# Mutating a minibinder against a Natrialbaceae colicin immunity protein

The starting design was a 92-residue helical minibinder that rested on its target, a colicin immunity domain-containing protein from Natrialbaceae, mainly through helices 1 and 4 and the loop before helix 4. All structures here were computed, and every change in binding reflects a prediction model's assessment of the interface rather than a measurement.

Target sequence: MTEQPVLSKYQEMIRGYLEGEISAPEFSLNYLQEFKGETMTMSDNTYDILQDLFRKADAYCEDPELREKTSDGIGEAELRKAAIDASNKLDRRLEEIE

Starting design: GLTKRERGALEYVERQIRRLRQLLEIFTDPDVRALVEAILRELEAIARVLRTSDDAGRRERAVEALKFTLDGPLIRFLFKLDRRARAREAAQ

Predicted starting complex, target first:
């Protein structure tokens, strides 16, 4: 069993966000829906990387008023940092399984 | 014990429940509030299965149900609906 396809899928989605092809609200929606429905088996390490980003995408809130009214809301700066961190970790994970 | 995926699902559901309870303190539109309360009951049922069921099949179905539950984008939509309803009321 190889996890390379699942790694590549999420890397492409993250890259699209970081390169400006999709907005933060679009990225958070797409990432949440994809990960919520994920059925592919993956290593614990890969799962942890994706779950950390999932927590941030779920916490992301475009609306400042709504963000302030929830205990864990974050803005785009923190979402972007989480996406960069996840991208770096997924790159390293892919290199490790070669 | 719960699998890693089941623990993640429970964490996610509990987080949505906490958020929706916080938001009920500020939502004022009766129709929005009623919808949120119905969603809370559904999420609480999922969380109860994940916390307490000893049946792996029942837990698997609860995790699967998460595909169709609320997430942050939908919560944002409900917040916008409540704000619009308040604005219309204030303008009358």
């Amino acid at each position: 069993m190889t996890e390379q396809p699942v790694l590549s899928k999420y890397q492409e989605m993250i890259r699209g966000y970081l390169e400006g092809e999709i907005s933060a609200p679009e990225f958070s929606l797409n990432y949440l829906q994809e990960f919520k429905g994920e059925t592919m088996t993956m290593s614990d390490n890969t799962y942890d990387i994706l779950q950390d980003l999932f927590r941030k995408a779920d916490a992301y809130c475009e609306d400042p008023e709504l963000r302030e009214k929830t205990s864990d809301g974050i803005g785009e700066a923190e979402l972007r940092k989480a996406a960069i961190d996840a991208s770096n970790k997924l790159d390293r994970r892919l290199e490790e399984i070669e | 014990g719960l699998t890693k995926r089941e623990r993640g699902a429970l964490e996610y559901v509990e987080r949505q429940i906490r958020r929706l309870r916080q938001l009920l303190e500020i939502f004022t539109d009766p129709d929005v509030r009623a919808l949120v309360e119905a969603i809370l009951r559904e999420l609480e049922a999922i969380a109860r299965v994940l916390r307490t069921s000893d049946d792996a099949g029942r837990r698997e179905r609860a995790v699967e149900a998460l595909k169709f539950t609320l997430d942050g984008p939908l919560i944002r939509f409900l917040f916008k609906l409540d704000r619009r309803a308040r604005a219309r009321e204030a303008a009358q």

On binder helix 1, K4 paired with target D48, E11 with R55, and R15 and R19 with D58, while Y12 lay against target K36, F54 and D58. The binder's loop gripped target K36 through backbone hydrogen bonds and a salt bridge from D71. On helix 4, P73 rested on target L29 and L32, and R76 and F79 covered target L66. Each mutant was compared with the parent sequence, the best design up to that point.

## R15Y, T69I and R76I

This mutant was predicted to bind worse and was set aside. Y15 exchanged a salt bridge with target D58 for a hydrogen bond to D72, and I69 lost the backbone bond to target K36. I76 still lay against target C61 and L66 but no longer bonded to the Y60 backbone. Any of these polar losses could have contributed.

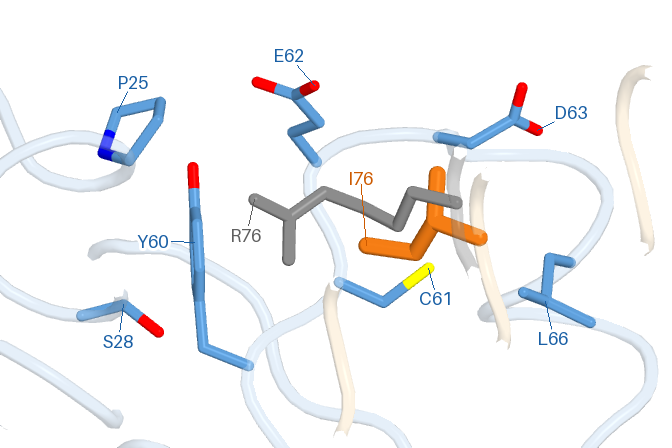
R76I near target Y60, C61 and L66, with the old side chain gray, the new one orange and target residues blue. Throughout, dashed lines are the polar contacts of just the one model drawn; the discussion ignores those that don't recur across predictions.

## E11K, K67E and I75K

Together these mutations were predicted to be strongly deleterious, and the model could not place the binder reliably. E11 had paired with target R55, so a lysine there plausibly turned attraction into repulsion. K67 and I75 had only grazed the target, but their share could not be separated.

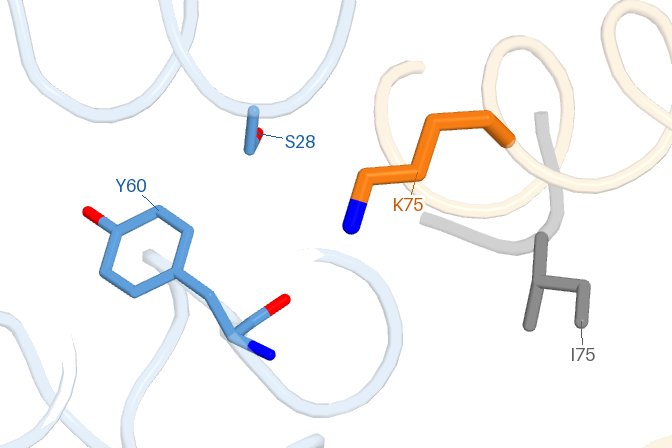
I75K, overlaid on the parent's pose, near target S28 and Y60.

## Y12D and G72Y

The pair was predicted to destabilize the complex greatly. D12 kept contact with target F54 and hydrogen-bonded to Q51, but no longer reached K36 or D58. Y72 put a bulky ring against target C61. Replacing an aromatic ring with a small acid near hydrophobic F54 and acidic D58 was a likely cost, though crowding at position 72 may have added to it.

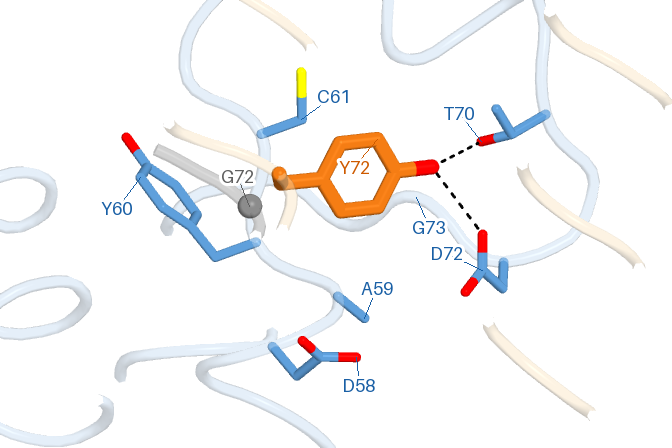
G72Y beside target D58, Y60 and C61.

## P73G and R76Y

This combination was predicted to be neutral, so the parent sequence stood. G73 gave up most of the proline's contact with target L29 and L32. Y76 lost the bond to the target's Y60 backbone and settled against D63 and L66. Either both changes mattered little or their effects cancelled.

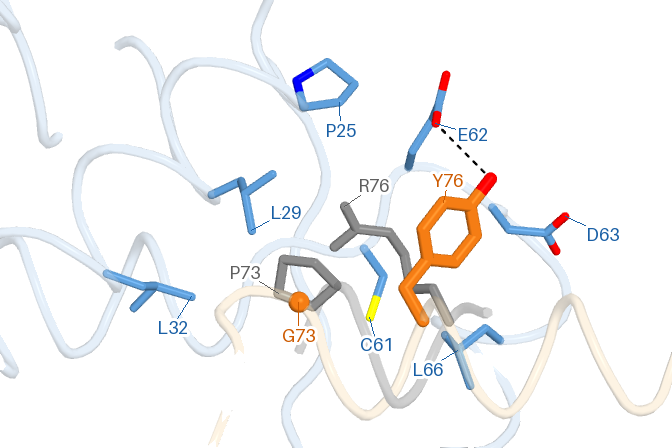
R76Y and P73G with target L29, L32, D63 and L66.

## K4H, L23W and I75Y

The mutant was predicted to bind far worse, with no dependable pose. Histidine, being mostly uncharged, would poorly replace K4 in its salt bridge with target D48. The larger rings at positions 23 and 75 might also have crowded the region around target L66.

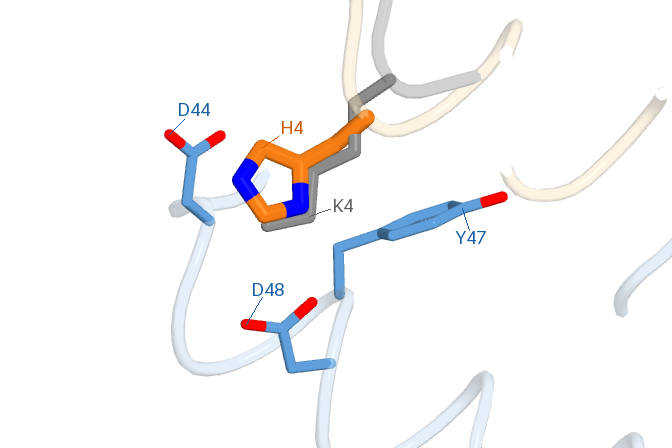
K4H beside target D44, Y47 and D48.

## R15T, Q16W and R83E

These mutations were predicted to be deleterious. W16 preserved a hydrogen bond to target D58 and lay against it, but T15 was too short and uncharged to replace the arginine's salt bridge there. E83 lost the pairing with target D63 and E65. Removing positive charge opposite an acidic surface probably hurt.

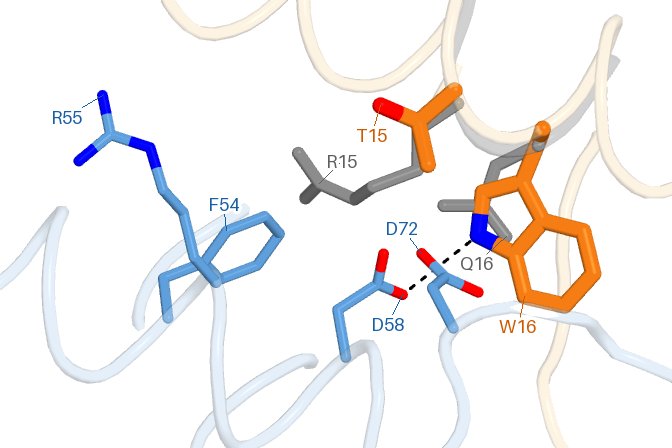
R15T and Q16W near target R55, D58 and D72.

## E11Q, K67T and G72K

A much less stable complex was predicted, and its arrangement was uncertain. Glutamine resembles glutamate in size but cannot form a salt bridge with target R55. K72 also introduced a long side chain where glycine had approached target D58, so the lost charge was not the only candidate.

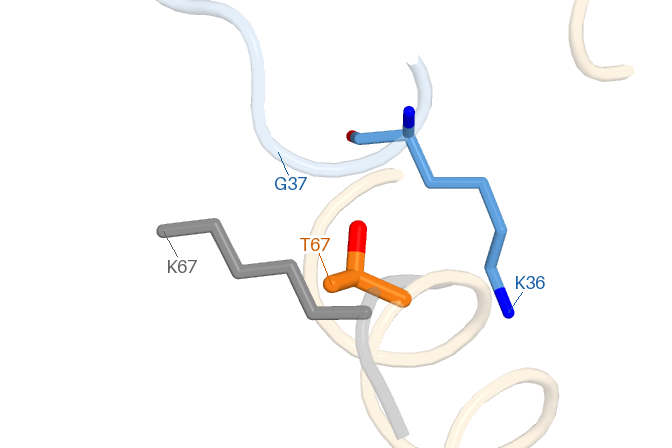
K67T, overlaid on the parent's pose, near target K36 and G37.

## I26E and R76K

This mutant was also predicted to bind far worse and had no reliable placement. I26 had rested against target K69, and R76 against C61 and L66. Lysine kept the arginine's charge and glutamate might have paired with K69, so the earlier contacts offered no clear explanation.

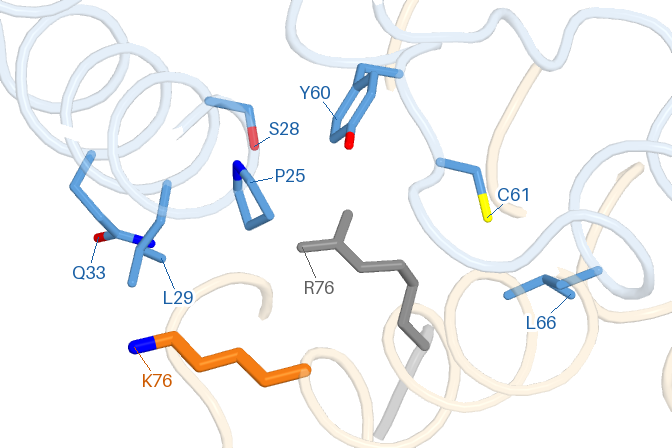
R76K, overlaid on the parent's pose, near target Y60, C61 and L66.

## R5Y, E11S and R15Q

The three mutations were predicted to destabilize the complex severely, leaving the pose unresolved. They removed the helix 1 side chains that had bonded to the target's E38 backbone, Q51, R55 and D58. Uncharged replacements presumably could not match this stretch of alternating target charges.

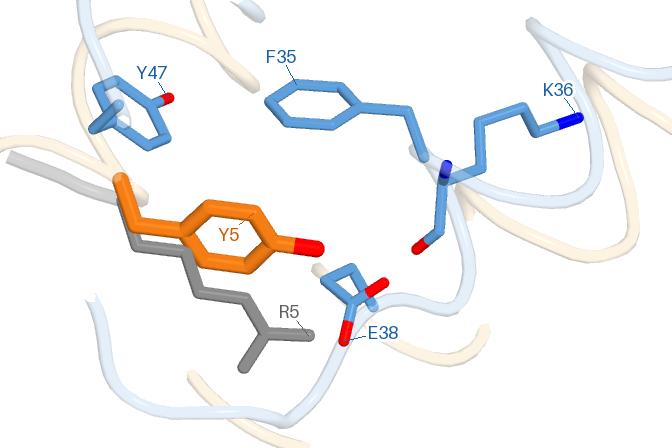
R5Y, overlaid on the parent's pose, near target K36, E38 and Y47.

## Y12F, K67P and R76Y

This mutant was predicted to bind better and became the parent sequence. F12 kept the tyrosine's contacts with target K36, F54 and D58, suggesting that the hydroxyl was dispensable. P67 pressed against target K36, which lysine had only brushed, and may have stiffened the loop. Y76 covered target C61, L66 and T70, and the backbone of binder G72 gained a hydrogen bond to target D58. R76Y had been neutral alongside P73G, so no single mutation could be credited.

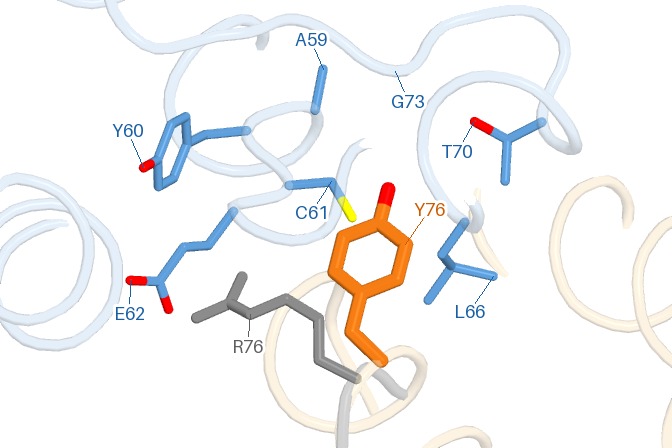
R76Y against target C61, L66 and T70.

## L70P and F79Y

The pair was predicted to be beneficial and was carried forward in the new parent sequence. Y79 kept the phenylalanine's contact with target L66 and extended it to K69, a partly polar edge that could suit tyrosine. Position 70 had no lasting target contact before or after, so any contribution from proline was probably through the shape of the loop.

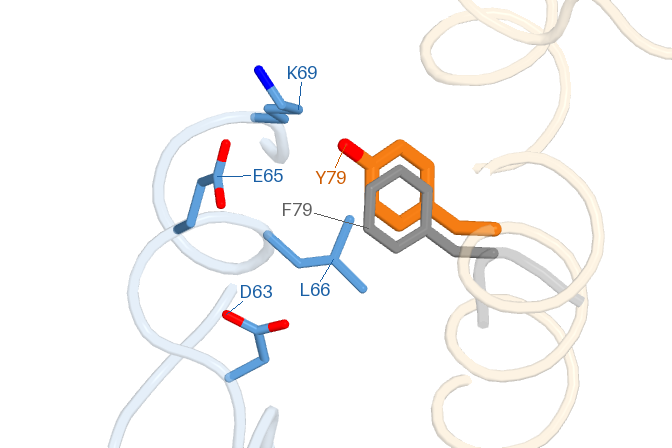
F79Y beside target L66 and K69.

## E42D and K80A

These mutations were predicted to be neutral and were not kept. Position 42, on binder helix 2, lay outside the interface, and alanine at position 80 removed only a marginal contact with target D63.

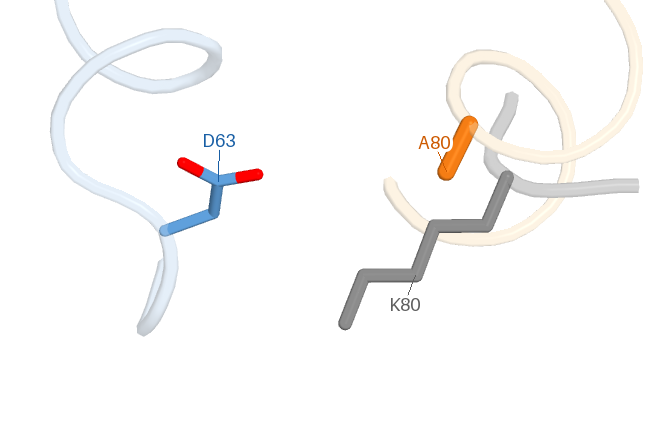
K80A near target D63.

## F12T, L23F and Y76D

Far worse binding was predicted for this mutant. T12 held on to target F54 alone, and D76 retreated from target C61 and L66 while placing a negative charge near E62. Binder P67 also lost its hold on target Q33 and K36. New contacts from F23 to target L66 and T70, and from R83 to D63 and E65, apparently could not make up for these losses.

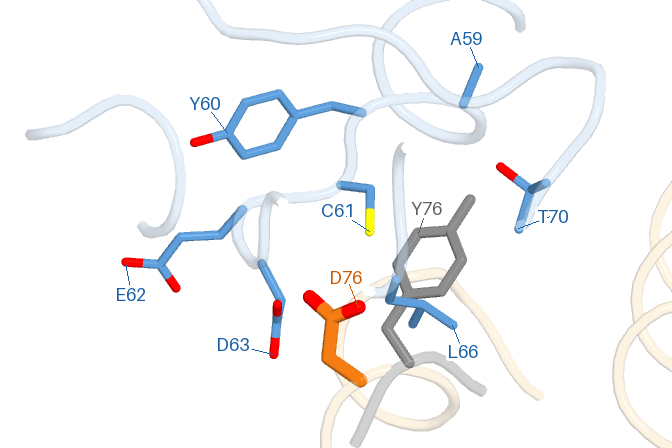
Y76D near target C61, E62 and L66.

## R15A, L23I and L66E

The mutant was predicted to destabilize the complex. A15 forfeited the salt bridge and packing with target D58, whereas I23 gained contact with target L66 and K69. Binder E66 only skimmed target K36 and F54. As in earlier mutants, losing R15 accompanied a poorer prediction, even though it had sat near the like charge of target R55.

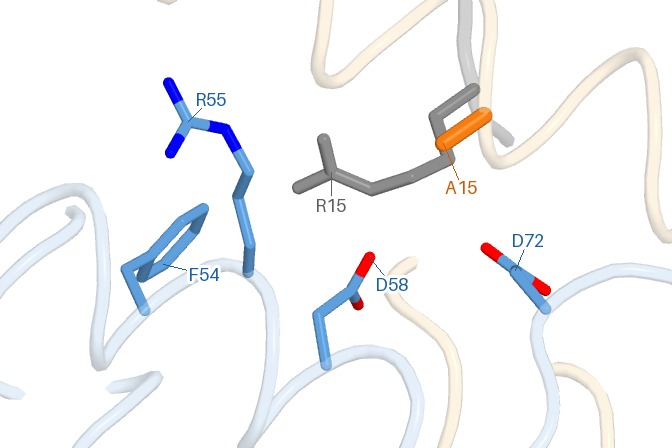
R15A near target R55, D58 and D72.

## I26L, T69V and Y76V

This set was predicted to be neutral and was not adopted. L26 still rested on target K69, and V69 retained the backbone bond to target K36, which needs no side-chain hydroxyl. V76 surrendered most of the tyrosine's packing, perhaps offset by new bonds from binder Y79 to target E65 and from K80 to E62. A ring at position 76 therefore seemed optional.

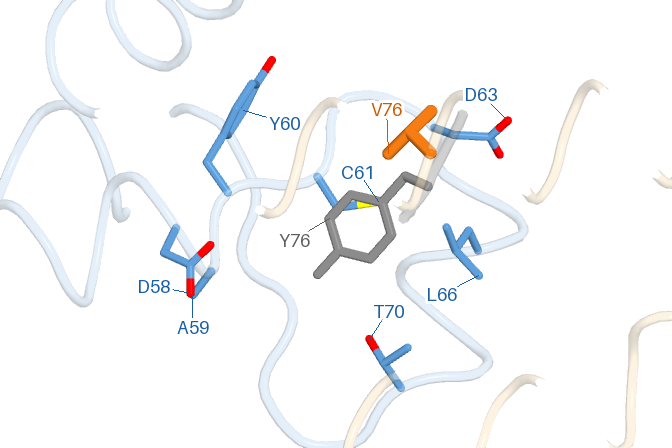
Y76V near target C61, L66 and T70.

## E37R and F77A

Predicted binding was essentially unchanged, and the parent sequence stayed. Neither position, on binder helices 2 and 4 respectively, made a sustained contact with the target, consistent with their tolerating a charge reversal and the loss of a ring.

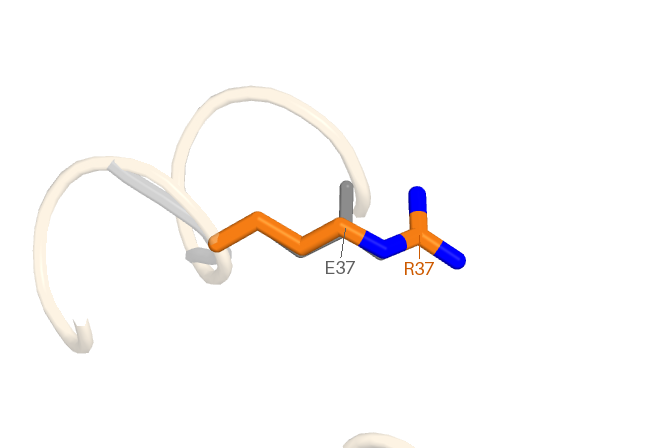
E37R, with no target residue close enough to be drawn.

## F12Q, R15V and P67S

These mutations were predicted to be highly deleterious. Q12, like D12 earlier, touched target F54 and bonded to Q51 but left K36 and D58. V15 lost the salt bridge to target D58, and binder R19 loosened its grip on the same residue. S67 bonded to the target's K36 backbone in place of proline's packing. The weakened hold around D58 was a plausible cause.

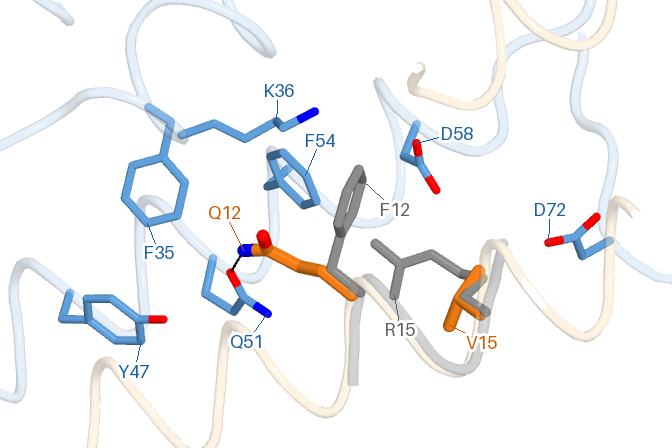
F12Q and R15V near target K36, Q51, F54 and D58.

## G1S and D29Q

The pair was predicted to be neutral and was not retained. Both positions lay in binder loops and formed no stable target contact with either side chain.

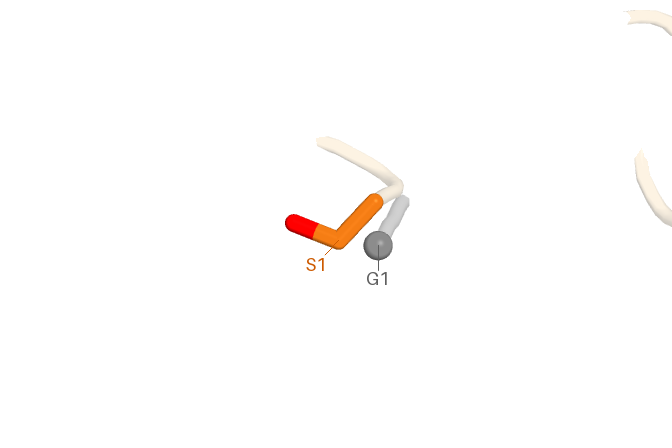
G1S, with no target residue close enough to be drawn.

## The best design and what the predictions favored

The best design carried Y12F, K67P, L70P, R76Y and F79Y. It was predicted to bind far better than the starting design, with a confidently modelled interface.

Final sequence: GLTKRERGALEFVERQIRRLRQLLEIFTDPDVRALVEAILRELEAIARVLRTSDDAGRRERAVEALPFTPDGPLIYFLYKLDRRARAREAAQ

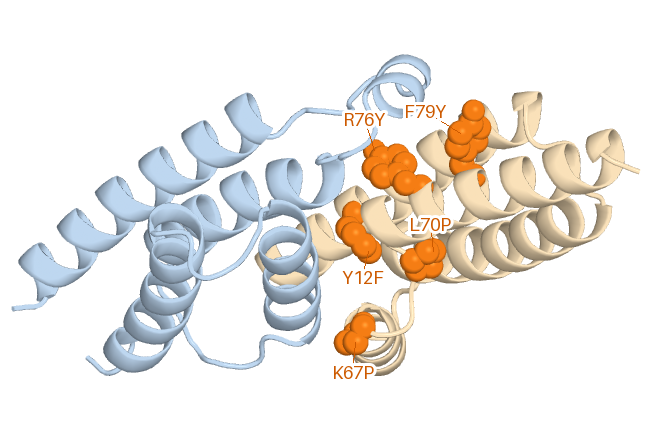
The final complex, with the target pale blue, the binder pale orange and side chains that differ from the start as orange spheres.

The predictions favored an aromatic ring at binder position 12, spanning target K36, F54 and D58, flanked by complementary charges: E11 for target R55, and R15 for D58. Every mutant that removed one of these features was predicted to bind worse, although each also carried other mutations. Binder K4, opposite target D48, and R19, opposite D58 and D72, completed this charged face.

In the loop, the favored design had prolines at positions 67 and 70, with the backbone of position 69 and the acid of D71 holding target K36. Around target C61, L66 and K69, it placed tyrosines at binder positions 76 and 79 and a hydrophobic residue at 26, though valine at 76 and leucine at 26 were tolerated together.

The predictions argued against small or nonaromatic polar residues at binder position 12 and against losing the charges at 11 and 15. More tentatively, they disfavored large side chains at 72 and 75 and acids at 26 and 76. Extra contacts at the edge did not appear to compensate for losses around target F54, R55 and D58.